# Design review: a minibinder against a Bradyrhizobium DUF7662 domain-containing protein

The target is a DUF7662 domain-containing protein from Bradyrhizobium.

Target sequence: MYVPLQQRLSTERGSVVRLTFAEIEQTLGRKLPASAHKFSAWWGNEASMKVGHTQAKAWMNAGFRAHASIKDRVVEFRRLD

Starting binder: SYTVEGLVRLGEAVMDGKEDSVTAAELVDIIFRFHDANPGLSKRDERLLEDIIARLHAFVEANN

The two are predicted to dock like this:
């Protein structure tokens, strides 16, 4: 489901990638779920959740942590280490 | 099937250590799926879900 986001982040060269929710939806080719727009916890960096939290795997497997602002409707992906 | 009040009570029971059928992290994810499946929730119900999600998420971070 979130593989296109993982692929995009994997091609990024900078240590910080800033994407709006709209840019993420454009990358995915579909709308984000309502919870992604509402709750910052949806963007949490917990990869150990097994069911339904596969979104974190997309950015974490690409080498990033997400830092979302629901108010500004933007996510800042910061490269690990 | 869940109700908003039921999810709030379940979240409180999990954080109090009185419920062990689901972890706090799993429950947050259940609440996301419930919210996504129920687009017509009242403003009151939206606030209740927002509050219990924030409390559960903080609980998860505190117990890592």

All structures and binding effects described here are computed rather than measured, and may be mistaken.

## Round 1: D29L

Binder D29, in helix 2, only grazes target G52 and H53. Assessed with D29L, the binder is predicted to perform about like the starting design. The leucine rests against target V51 and H53, but this added nonpolar contact appears to be worth little. The starting design remains the current lead.

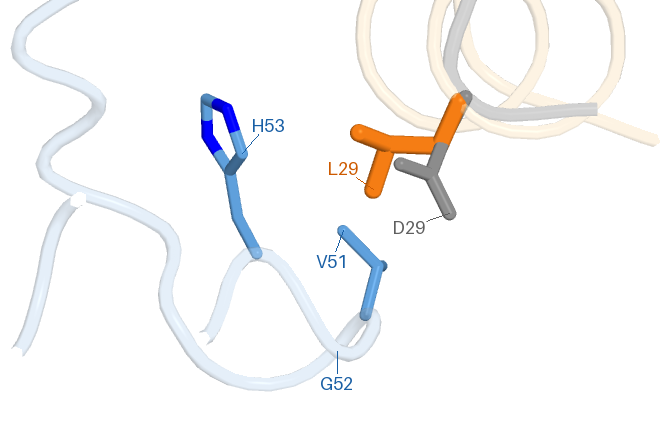
D29L near target V51, G52 and H53, with the old side chain in gray, the new one in orange and target residues in blue. Only one of the repeated predictions is pictured each time, with dashes for its possible hydrogen bonds; the text goes by what most predictions agree on, which may be fewer bonds.

## Round 2: V28M/I53V

Binder V28, in helix 2, has no lasting contact with the target, while I53, in helix 3, lies against target F39. The V28M/I53V variant gains predicted affinity and becomes the current lead.

M28 just reaches target A41 and E46, and V53 stays on F39. The hydrogen bonds from binder F32 and H35 to target S35 disappear, as does the contact of binder E50 with F39. A longer side chain at 28 and a shorter one at 53 may let the helices settle better, but neither replacement can be credited alone.

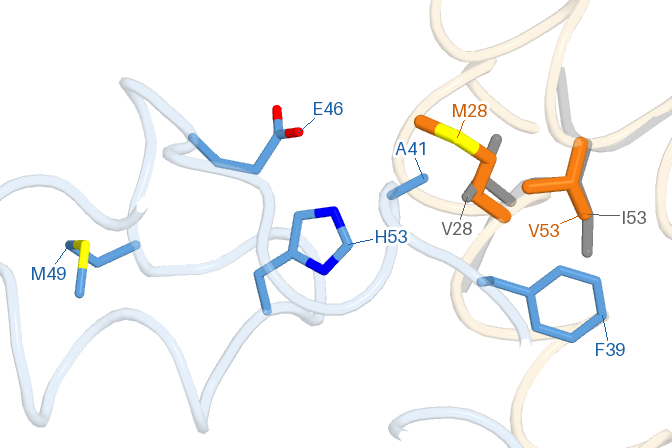
V28M/I53V with target F39, A41, E46, M49 and H53.

## Round 3: D36L

Binder D36, in helix 2, hydrogen-bonds to the backbone of target A34 and S35 and to the S35 side chain. For the D36L variant, the predicted strength of binding shrinks sharply. No reliable bound arrangement emerges, probably because leucine cannot accept the hydrogen bonds that anchor the aspartate. D36 stays.

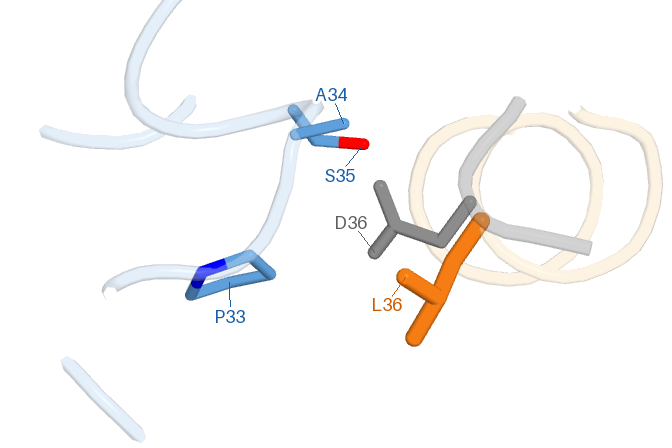
D36L beside target P33, A34 and S35.

## Round 4: F32V

Binder F32, in helix 2, nestles among target S35, F39, A41 and W42. With F32V, the binder is predicted to underperform the current lead by a wide margin, and its placement on the target becomes uncertain. Valine is likely too small to fill the space that the ring occupies beside the target's aromatic residues. F32 is kept.

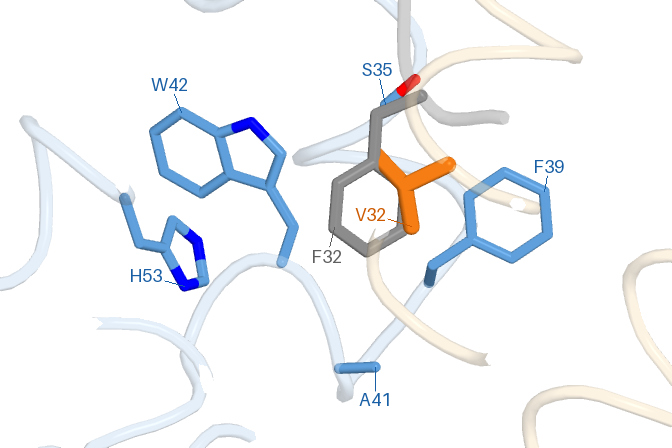
F32V among target S35, F39, A41, W42 and H53.

## Round 5: E26D/H35R

In binder helix 2, E26 makes no consistent target contact, while H35 lies against target A34, K38 and F39. The E26D/H35R variant loses much of its predicted affinity and is dropped. There is no dependable complex to inspect. Arginine could crowd the site or repel target K38, and aspartate could weaken the helix, but the two effects cannot be separated.

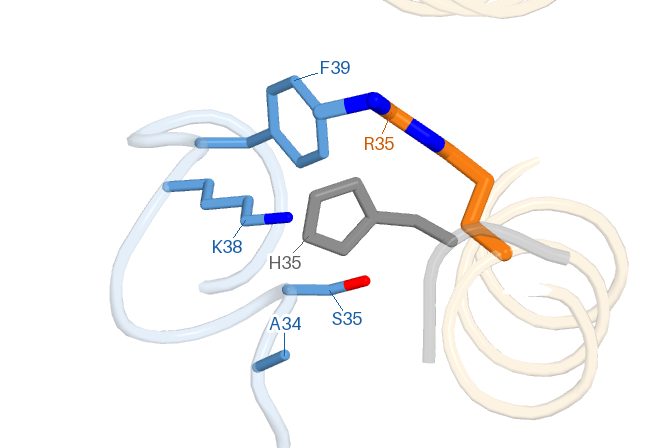
H35R with target A34, S35, K38 and F39.

## Round 6: A25G/V53Y

Binder A25, in helix 2, brushes target E46, and binder V53 sits on target F39. For the A25G/V53Y variant, computed binding strength falls steeply, so both replacements are set aside. The binder finds no well-defined position. Glycine may loosen helix 2, tyrosine may be too bulky for a site that accommodates valine or isoleucine, or both.

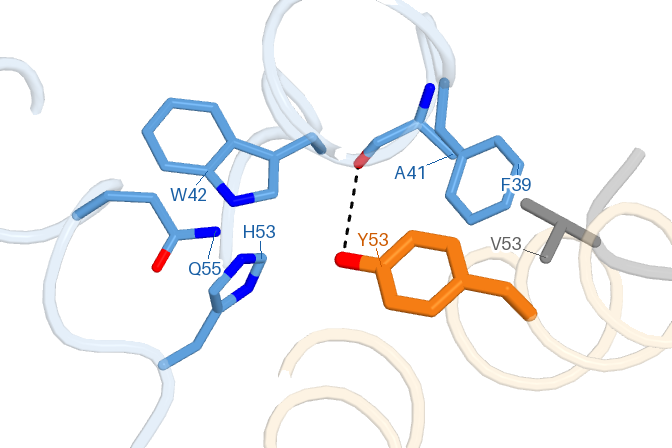
V53Y with target F39, A41, W42, H53 and Q55.

## Round 7: F32I/H57I

Binder F32 contacts target S35, F39, A41 and W42, and binder H57, in helix 3, also meets A41. Assessed with F32I/H57I, the binder is expected to fall far short of the current lead. Its binding mode is unresolved. The result echoes F32V and suggests that a branched aliphatic side chain cannot stand in for the ring, although H57I may contribute too.

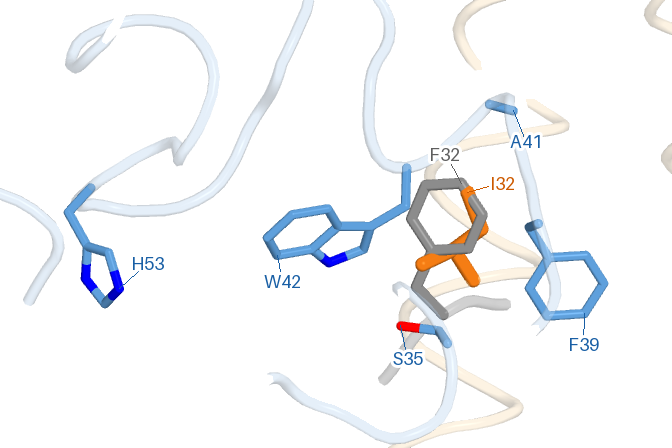
F32I among target S35, F39, A41, W42 and H53.

## Round 8: E50L

Binder E50, in helix 3, lies along target K38 and forms a salt bridge with it. The E50L variant gains modelled affinity and is carried forward as the current lead.

L50 touches both K38 and F39 of the target, and neighboring binder L49 now reaches F39 as well. Covering that ring with nonpolar side chains plausibly repays the lost salt bridge, since charge pairs exposed to water often contribute little.

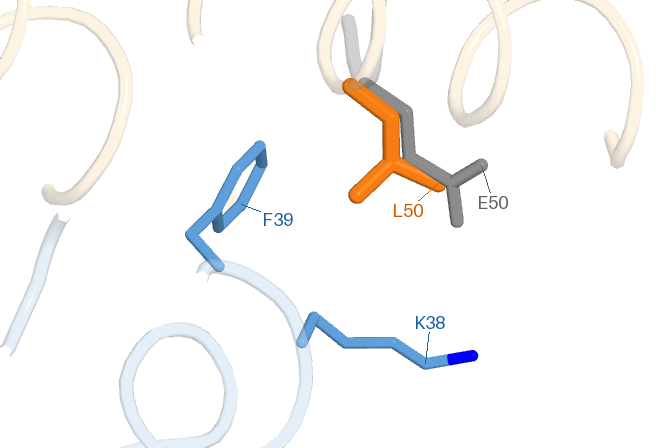
E50L beside target K38 and F39.

## Round 9: D29R

In the current lead, binder D29 rests against target H53 and hydrogen-bonds to its backbone and side chain. For the D29R variant, the predicted strength of binding persists at about the same level. Arginine leans on target V51 instead. Tolerance of a charge reversal suggests that the bonds to H53 are dispensable, or are offset by the new contact. D29 stays.

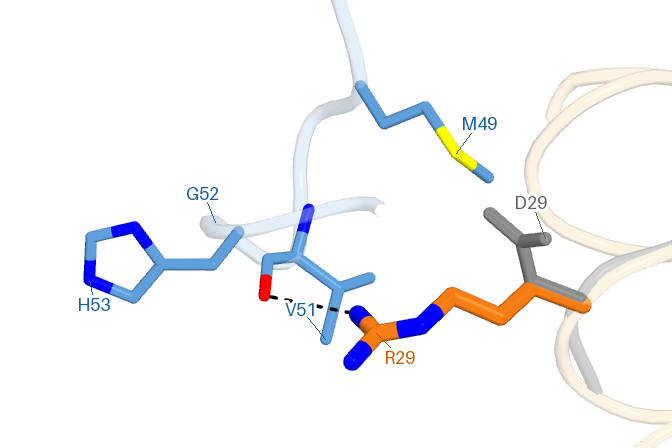
D29R with target M49, V51, G52 and H53.

## Round 10: M28I/H35L

Binder M28 lightly contacts target A41, while binder H35 sits against target A34, K38 and F39. With M28I/H35L, the binder is predicted to perform far below the current lead.

I28 grazes target E46, L35 retains only F39, and the binder shifts on the target. Binder E46 moves from target K38 to F39, and binder H57 picks up target G44. Binder D29 loses its hydrogen bond to H53, and binder L49 leaves F39. The original pair may help hold the helices in position, though the share of each is unknown.

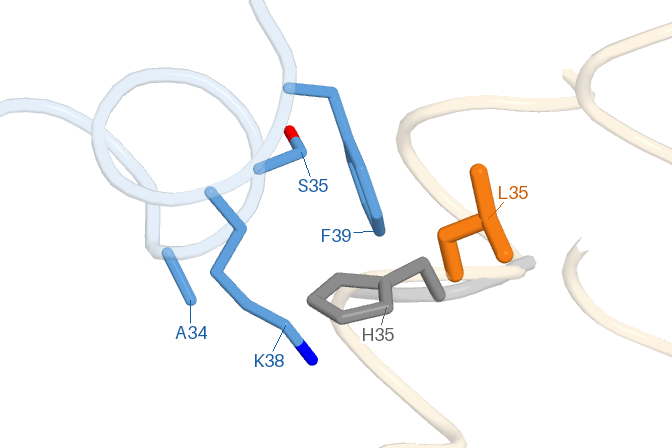
H35L with target A34, S35, K38 and F39.

## Round 11: E61R

Binder E61, near the end of helix 3, has no persistent contact with the target. The E61R variant gains predicted affinity and becomes the current lead.

R61 lies against target E46 and forms a salt bridge with it. On helix 2, binder A25 now meets target S48 and M49, and binder M28 also meets M49. Turning a like charge into an opposite one probably draws this end of the binder closer to the target loop and the adjoining helix.

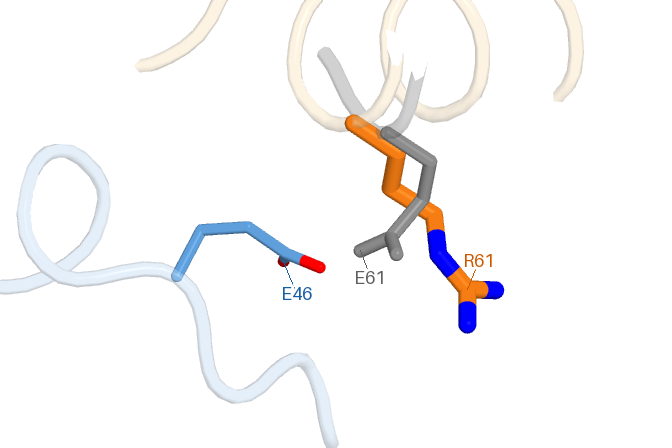
E61R beside target E46.

## Round 12: D29Q

Binder D29 touches target H53 and hydrogen-bonds to it. For the D29Q variant, computed binding strength holds roughly steady, and the current lead is unchanged. Glutamine only skims target M49 and Q55. Giving up H53 for so little, at no clear cost, suggests that position 29 contributes little.

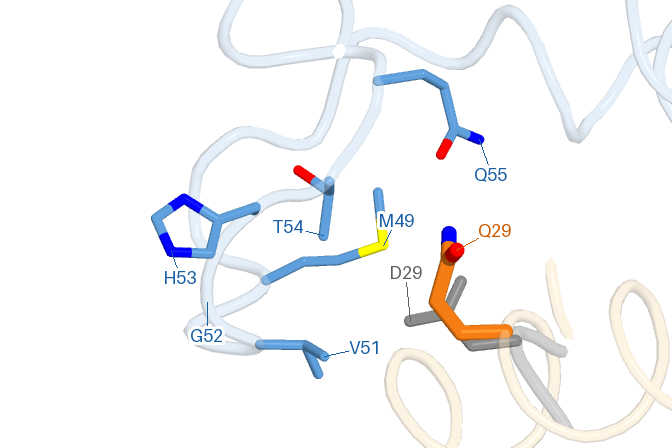
D29Q with target M49, V51, G52, H53, T54 and Q55.

## Round 13: R33E/H35L

Binder R33, in helix 2, has a glancing contact with target G52, and binder H35 meets target A34, K38 and F39. Assessed with R33E/H35L, the binder is predicted to underperform the current lead badly. No convincing complex forms in the model. H35L also appears in round 10, which casts suspicion on the loss of histidine, but each time it comes with another replacement.

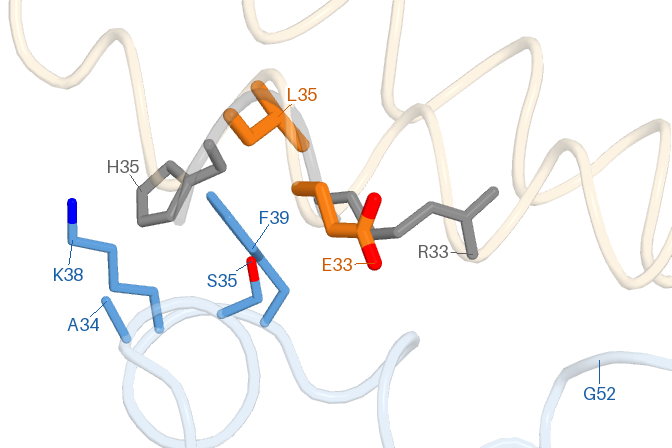
R33E/H35L with target A34, S35, K38, F39 and G52.

## Round 14: M28H/F32H

Binder M28 rests on target M49, and binder F32 is surrounded by target S35, F39, A41, W42 and H53. The M28H/F32H variant loses a great deal of predicted affinity and is not kept. The binder cannot be placed reliably. Both replacements put a polar ring where a hydrophobic side chain sat, and burying such rings without hydrogen-bond partners is likely to be costly.

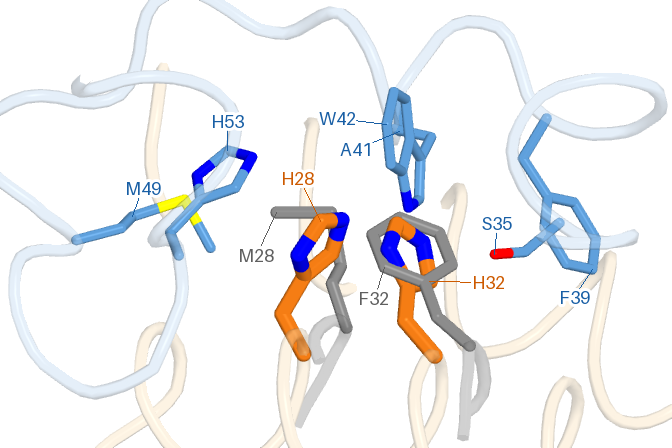
M28H/F32H with target S35, F39, A41, W42, M49 and H53.

## Round 15: E26R/F32R

Binder E26 now brushes target V51, while binder F32 occupies its site among target S35, F39, A41, W42 and H53. For the E26R/F32R variant, expected binding strength shrinks greatly, and the current lead stands. No clear bound structure results. A charge in the largely nonpolar F32 site is a plausible cause, consistent with the other variants there, though E26R is not tested alone.

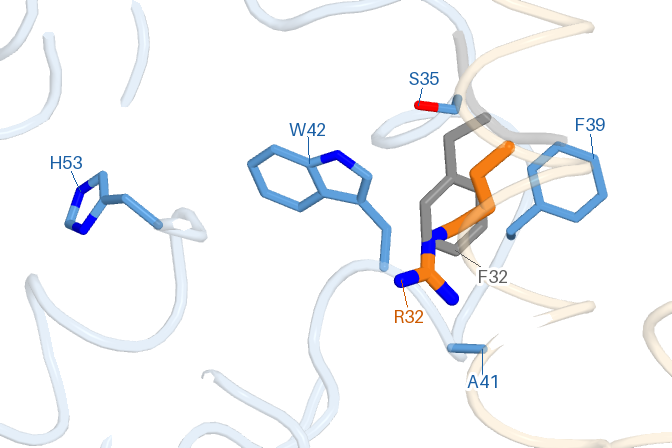
F32R among target S35, F39, A41, W42 and H53.

## Round 16: E46Y

The binder's own E46, in helix 3, lies against target K38 and forms a salt bridge with it. With E46Y, the binder is predicted to perform much like the current lead, which is retained.

Tyrosine keeps the contact with K38 without the charge pairing. Binder L50 loses touch with K38, while binder D36 settles against target S35. Either the salt bridge is worth little or the new contacts make up for it.

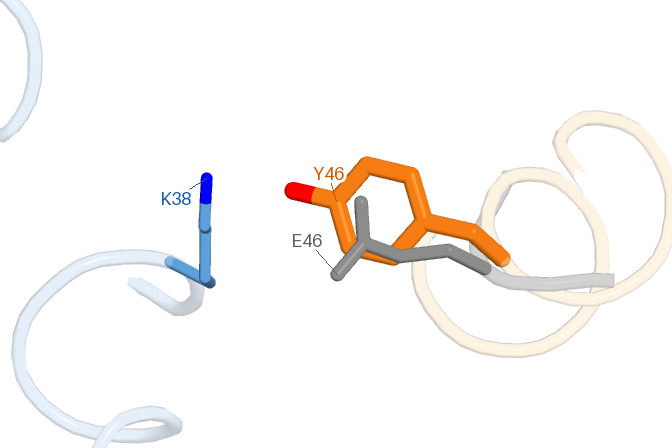
Binder replacement E46Y beside target K38.

## Round 17: D29F/D36H

Binder D29 contacts and hydrogen-bonds to target H53, and binder D36 hydrogen-bonds to the backbone and side chain of target S35. The D29F/D36H variant suffers a large loss of modelled affinity and is discarded.

F29 lies on target G52 and H53. H36 only grazes target P33, A34 and S35, although binder H35 gains a hydrogen bond to S35 and binder F32 gains a backbone one. Loss of the aspartate's bonds at 36 would fit the D36L result, but a cost from F29 cannot be excluded.

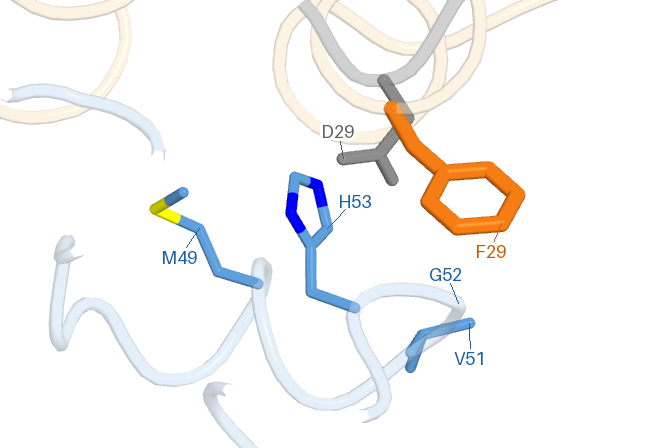
D29F with target M49, V51, G52 and H53.

## Round 18: R33S/L50I

Binder R33 just reaches target G52, and binder L50 contacts target K38 and F39. For the R33S/L50I variant, the predicted strength of binding persists, and neither replacement is adopted. S33 has no stable target contact, while I50 keeps F39 but leaves K38. This suggests that nonpolar cover for F39 is the useful feature of position 50.

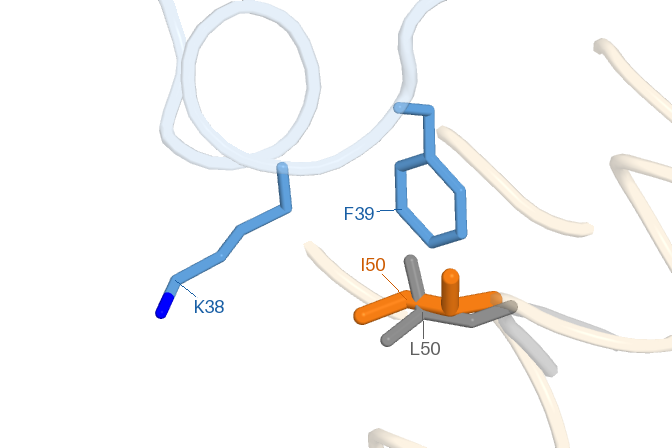
L50I beside target K38 and F39.

## The best-ranked design and what the target wants

The best-ranked variant is the lead from round 11, which carries V28M/E50L/I53V/E61R. It is predicted to bind far better than the starting design, and its interface is modelled with confidence.

Final binder: SYTVEGLVRLGEAVMDGKEDSVTAAELMDIIFRFHDANPGLSKRDERLLLDIVARLHAFVRANN

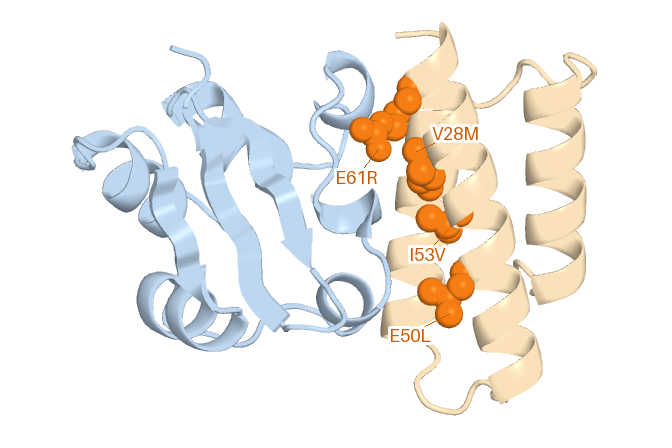
The whole final complex, with the target in pale blue, the binder in pale orange and side chains that differ from the start as orange spheres.

On binder helix 2, the predictions favor phenylalanine at 32, set against target F39, A41 and W42, and aspartate at 36, hydrogen-bonded to target S35. A single replacement at each position shows a large predicted loss. Histidine at 35, against target A34, K38 and F39, also looks worth keeping, though that evidence comes only from paired replacements.

On helix 3, they favor medium-sized or small hydrophobic side chains around target F39, as in binder L49, L50 and V53, and arginine at 61 opposite target E46. Binder H57 hydrogen-bonds to that same glutamate and V60 touches it, while binder A25 and M28 cover target M49, but the individual value of these residues is untested. Binder position 29 accepts leucine, arginine or glutamine, 46 accepts tyrosine, and 33 accepts serine alongside L50I, all without a clear predicted gain.

The predictions argue against small, branched, polar or charged side chains at 32 and against giving up the carboxylate at 36. With less certainty, they also disfavor leucine or arginine at 35 and the combination of glycine at 25 with a bulky ring at 53.